Changing a nanobody against the flagellar chaperone FliS

A binder at this site has to satisfy two kinds of chemistry at once. The target, the flagellar secretion chaperone FliS from a Clostridiales bacterium, mixes water-avoiding side chains (Tyr60, Ile63, Leu68, Phe77, Val88) with polar and acidic ones (Asp64, Asp67, Asn81, Asp85) across helices and a loop. Covering the first kind is generally favorable, while burying the second without hydrogen-bond partners is costly. All structures and binding effects described here were predicted by a model, and none was measured in a laboratory.

Target sequence: MNAQYQRYQKQSVNALTSGEQLVLLFEQACVNISKSINFIEKNDIFGAHNSIIKTENIFYYLIDNLDLTYPISANLFSLYNFITDRLVQANIKKDAKILYEVQKLTCELRDTWKEAEYLSRNGASK

Starting nanobody: EVQLLESGGGLVQAGDSLRLSCAASGRTFRLKAMGWFRQAPGKEREFVAAILWSGGSTYYADSVKGRFTISRDNAKNTVYLQMNSLKPEDTAIYYCAAGTQSNSRYVRLDVAYYYWGQGTQVTVSS

Numbering runs sequentially along each chain, without an antibody scheme. The nanobody began with its CDR1 loop against target Tyr60 and Val88, and its CDR3 loop spanning the region from target Ile63 to Asp85. Each trial altered the best design so far, called the incumbent, and was compared with it.

Trial 1. R105H+Y115R ranked lower than the starting design. In CDR3, Arg105 had hydrogen-bonded to target Asn14, and Tyr115 to target Asp85. Arginine might seem a natural partner for aspartate, but the model could not place this variant reliably, and neither change could be blamed separately.

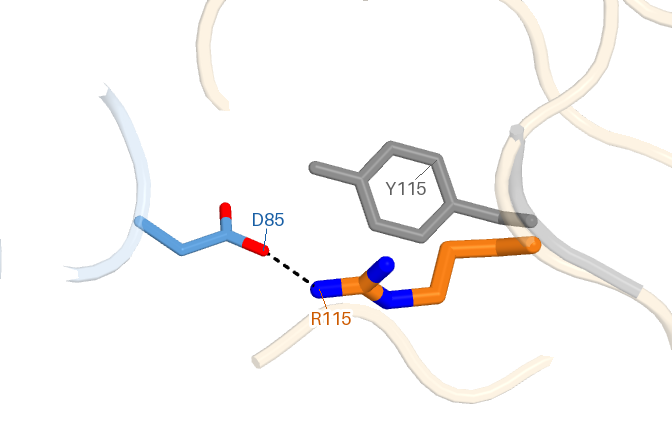
Y115R beside target Asp85, with the old side chain gray, the new one orange and target residues blue. Here and below, any dashes link polar atoms that lie close in one sampled model; the text counts only contacts that most of the models share.

Trial 2. With T100I, the nanobody was less likely to bind, by the model. Thr100 in CDR3 had hydrogen-bonded to target Asn81, and the variant had no dependable placement. Isoleucine keeps threonine's branching but is larger and lacks its hydroxyl, so lost bonding or crowding may have been responsible.

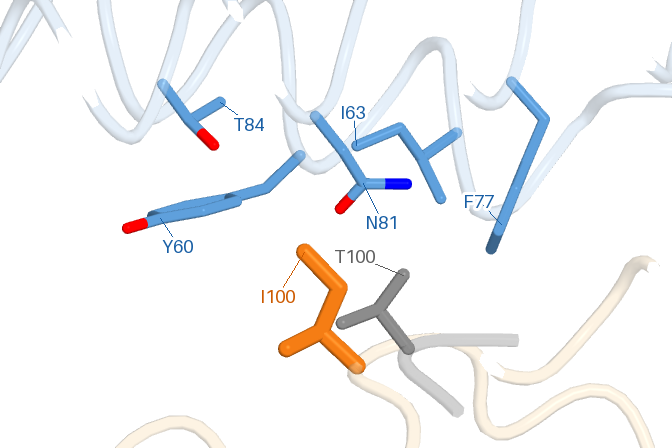
T100I among target Tyr60, Ile63, Phe77 and Asn81.

Trial 3. V111L ranked lower. Val111 in CDR3 had rested against target Ala74, and with leucine the binding arrangement became uncertain. The spot may have had little room for an extra carbon.

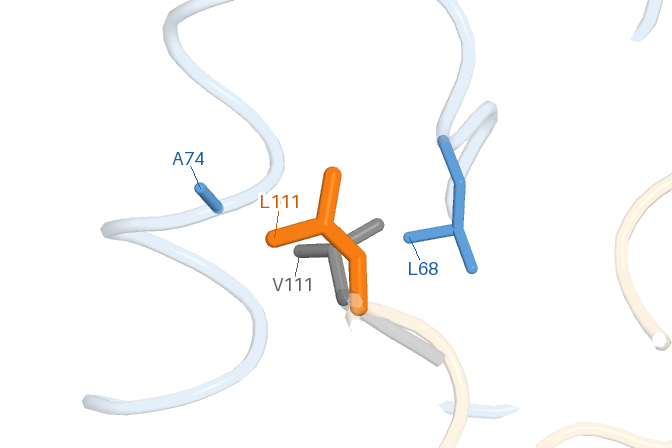
V111L near target Leu68 and Ala74.

Trial 4. Y106N left the design less likely to bind, by the model. Tyr106 in CDR3 had lain along target Asp67, Leu68 and Thr69, hydrogen-bonding to the aspartate. Asparagine offers less nonpolar surface to that loop, a possible reason why no convincing complex emerged.

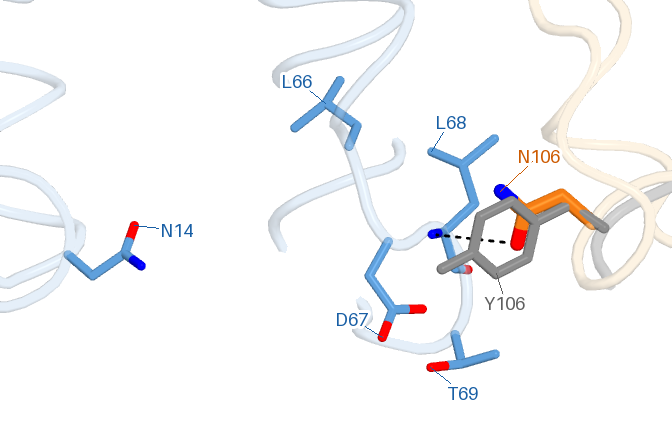
Y106N at the target loop from Leu66 to Thr69.

Trial 5. Y106F+Y114L ranked below the incumbent. Phenylalanine removed the hydroxyl that had bonded to target Asp67, while leucine replaced a CDR3 ring lying against target Ser78 and Asn81. The model settled on no clear arrangement, and the two effects could not be separated.

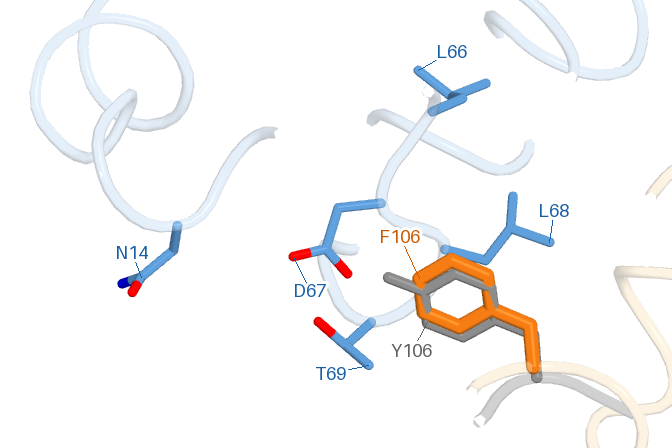
Y106F near target Asp67, Leu68 and Thr69.

Trial 6. V111L+Y114P ranked lower, and its placement was unreliable. The change beside target Ala74 had already fared poorly alone. Proline additionally removed the ring from target Ser78 and Asn81 and restricted the backbone, though its share of the loss was unknown.

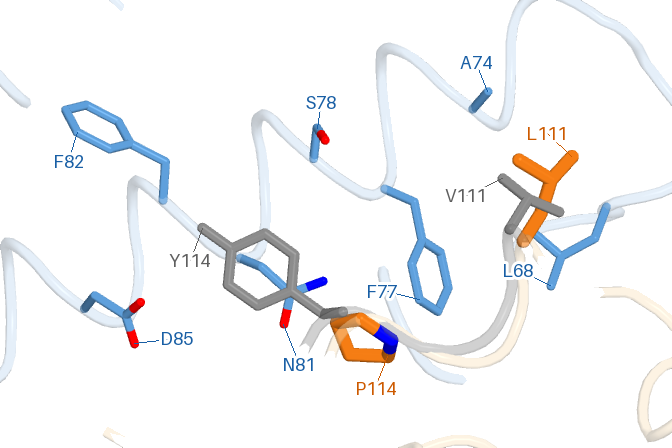
Y114P and V111L with target Ala74, Ser78 and Asn81.

Trial 7. L31T made the nanobody more likely to bind, by the model, and this design became the incumbent. Neither leucine nor threonine at this CDR1 position touched the target consistently, so direct contacts did not explain the gain. An effect on loop shape was one possibility.

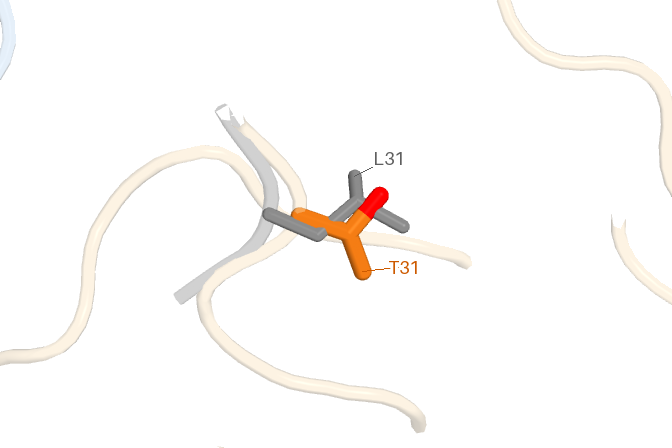
L31T, with no target residue close enough to draw.

Trial 8. Y114H ranked lower than the new incumbent. The smaller ring still met target Asn81 but no longer reached Ser78. Binder Gln101 also lost a hydrogen bond to the backbone of target Leu66, and binder Glu1 came against target Asp85, pairing like charges. Tyrosine's larger ring may have helped seat the whole loop.

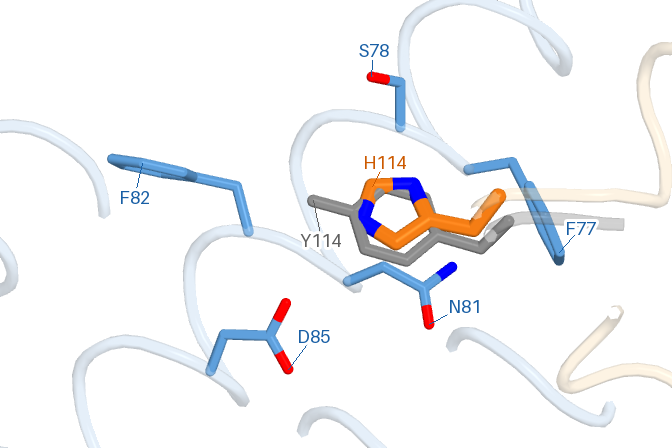
Y114H near target Ser78, Asn81 and Asp85.

Trial 9. R27K+T100R was far less likely to bind, by the model, which found no trustworthy placement. Arg27 in CDR1 had leaned on target Val88, and lysine kept its charge. At position 100, a long, charged side chain replaced the small hydroxyl partner of target Asn81. That was the more drastic change chemically, but neither was tested alone.

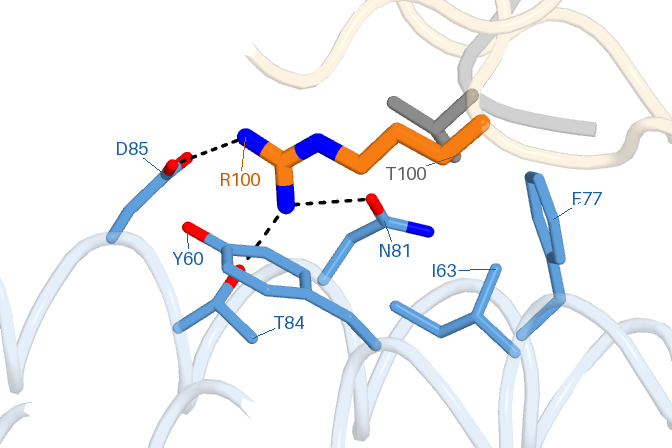
T100R among target Tyr60, Phe77, Asn81 and Asp85.

Trial 10. R27N+Y113G ranked far lower. Asparagine shortened the side chain facing target Val88, and glycine removed a CDR3 ring that had only grazed target Phe77. Such modest contacts hardly explained why the predicted complex became so uncertain, although glycine may have loosened the loop.

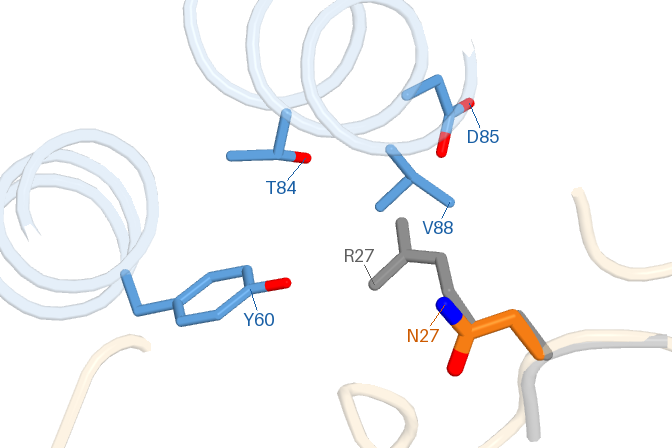
R27N laid onto the earlier design's pose, near target Tyr60 and Val88.

Trial 11. Y114Q alone ranked far lower, with no well-defined binding arrangement. Glutamine can form hydrogen bonds but lacks the flat face that tyrosine had laid against target Ser78 and Asn81. Together with the histidine result, this suggested that polarity could not substitute for a large ring.

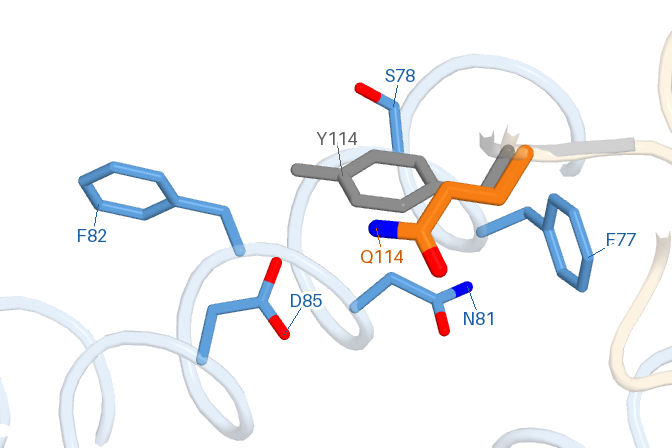
Y114Q near target Ser78, Asn81 and Phe82.

Trial 12. L109M was more likely to bind, by the model, and was carried forward alongside Thr31. Leu109 in CDR3 had only brushed target Leu68, whereas methionine settled against it. The longer, flexible, nonpolar side chain plausibly closed a small gap.

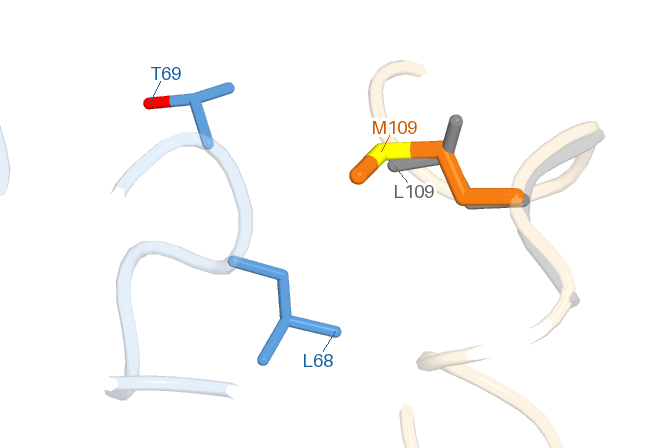
L109M beside target Leu68 and Thr69.

Trial 13. Y114R+Y115G ranked far below the incumbent. Tyr114 had covered target Ser78 and Asn81 and hydrogen-bonded to the backbone of target Phe82, while Tyr115 had both touched and bonded to target Asp85. With the two rings gone from this helix, the model could not position the nanobody with confidence.

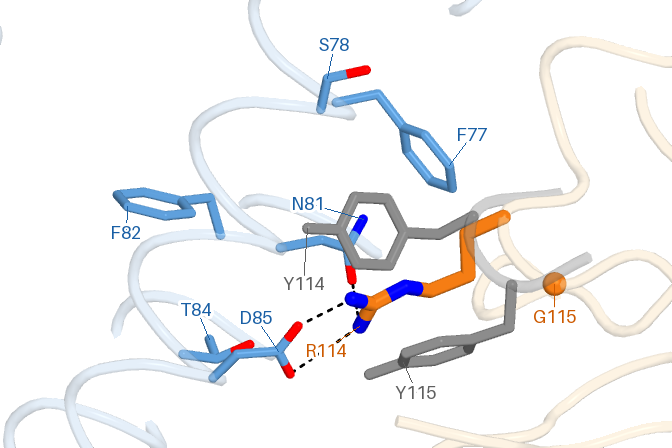
Y114R and Y115G along target Ser78, Asn81, Phe82 and Asp85.

Trial 14. By the model, R30H+T100I was far less likely to bind. Arg30 in CDR1 had lain against target Tyr60 and formed a salt bridge with target Asp64, a role poorly suited to the shorter, mostly neutral histidine. Isoleucine again removed the hydroxyl partner of target Asn81. No reliable complex was available to show which loss mattered more.

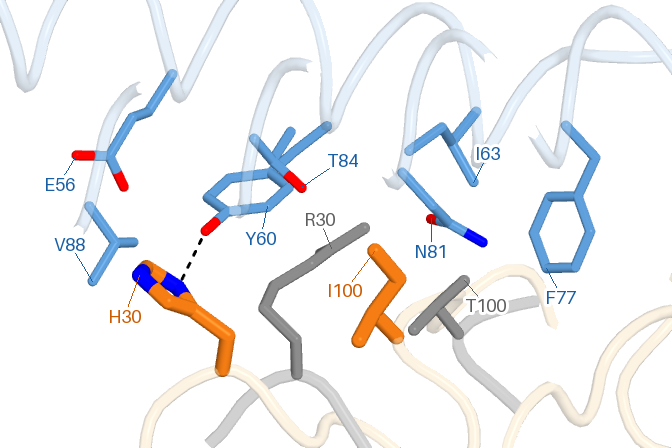
T100I and R30H with target Tyr60, Ile63 and Asn81.

Trial 15. R27S+Y106F ranked higher and became the incumbent. Serine scarcely reached target Val88, and phenylalanine stayed along target Asp67, Leu68 and Thr69 without tyrosine's hydrogen bond. Binder Arg30 exchanged its salt bridge to target Asp64 for one to Asp85, adding hydrogen bonds to target Asn81 and Thr84. These may have outweighed the losses, which included binder Gln101 leaving target Phe77 and binder Met109 leaving target Leu68. Neither change could be credited alone.

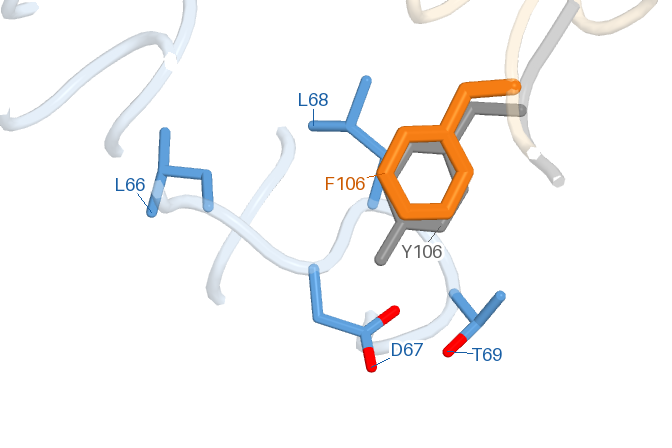
Y106F along target Leu66, Asp67, Leu68 and Thr69.

Trial 16. S27Y ranked lower, so serine stayed. Tyrosine restored close contact with target Val88, but binder Arg30 lost its salt bridge to target Asp85. The local gain apparently did not repay the loss nearby.

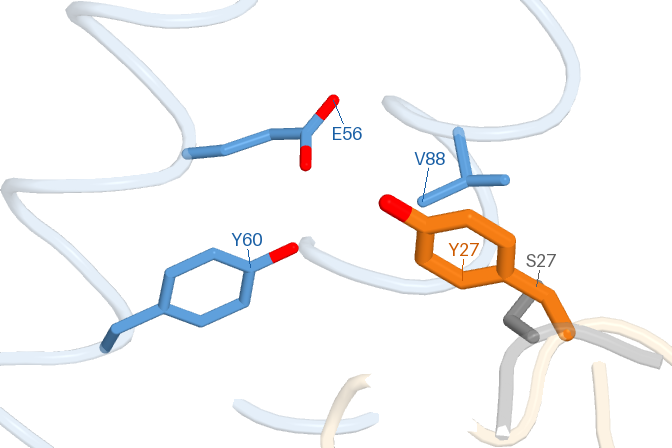
S27Y near target Glu56, Tyr60 and Val88.

Trial 17. S27Y+F106T was more likely to bind, by the model, and both changes were kept. Tyr27 met target Val88, while Thr106 touched only Leu68 of the target loop. Binder Arg30 returned to target Asp64, giving up its bonds to Asn81, Thr84 and Asp85. Comparison with trial 16 showed that F106T helped when Tyr27 was present, although its reduced contact did not explain why. Threonine's methyl group may suit target Leu68 better than the asparagine of trial 4, but the surrounding sequences differed.

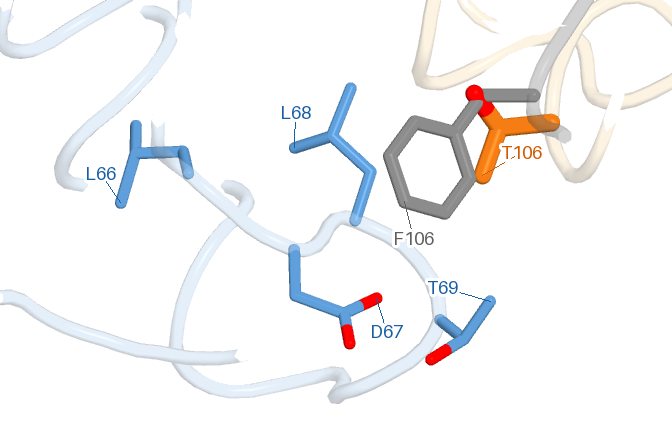
F106T near target Asp67, Leu68 and Thr69.

Trial 18. A112I+Y113P ranked far lower, with no credible placement. Both CDR3 residues had lightly touched target Phe77, and Ala112 had also skimmed target Leu68. Added bulk or proline's rigid backbone could have distorted the loop.

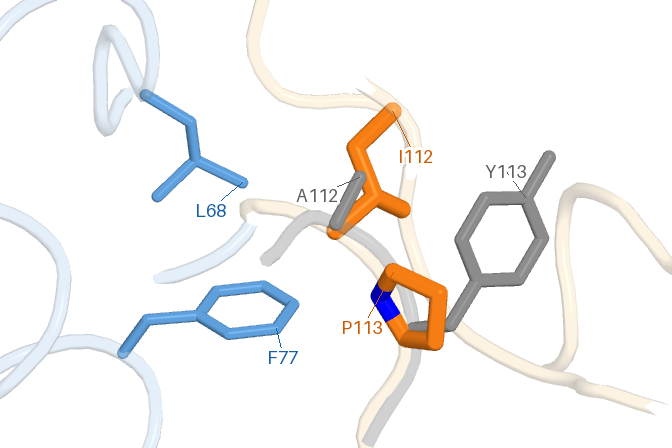
A112I and Y113P laid onto the earlier design's pose, near target Leu68 and Phe77.

The best design overall came from trial 17. It carried R27Y+L31T+Y106T+L109M relative to the start, ranked far higher, and had a confidently predicted interface.

Final nanobody: EVQLLESGGGLVQAGDSLRLSCAASGYTFRTKAMGWFRQAPGKEREFVAAILWSGGSTYYADSVKGRFTISRDNAKNTVYLQMNSLKPEDTAIYYCAAGTQSNSRTVRMDVAYYYWGQGTQVTVSS

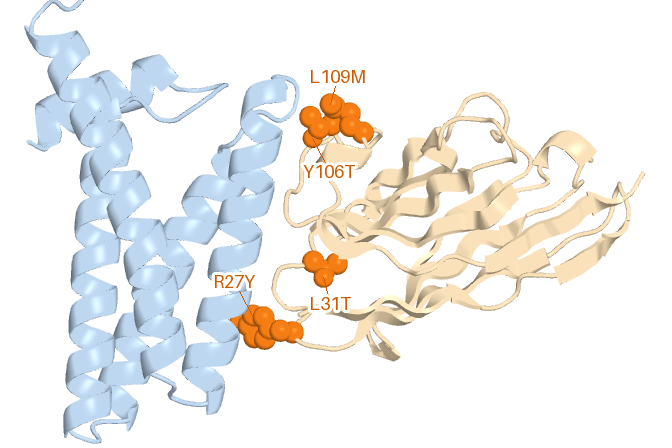
The final complex, with the target pale blue, the binder pale orange and side chains that differ from the start as orange spheres.

For this target, the predictions favored keeping a core of CDR3 contacts: a small hydroxyl side chain at 100 for target Asn81, a large tyrosine ring at 114 against target Ser78 and Asn81, and tyrosine at 115 bonding to target Asp85. Binder Gln101, never varied, bonded to the backbone of target Ile63 and Leu66. Binder Arg30 and Arg105 ended in salt bridges with target Asp64 and Asp67, respectively, although they and Tyr115 were only ever replaced in paired changes.

Around that core, the model preferred threonine at 31 and methionine at 109, though the latter's contact with target Leu68 did not persist. It favored tyrosine at 27 against target Val88 when paired with threonine at 106 against target Leu68. The predictions argued against larger side chains at 100 or 111, any tested replacement of Tyr114, and the combinations that put glycine or proline at 113 to 115.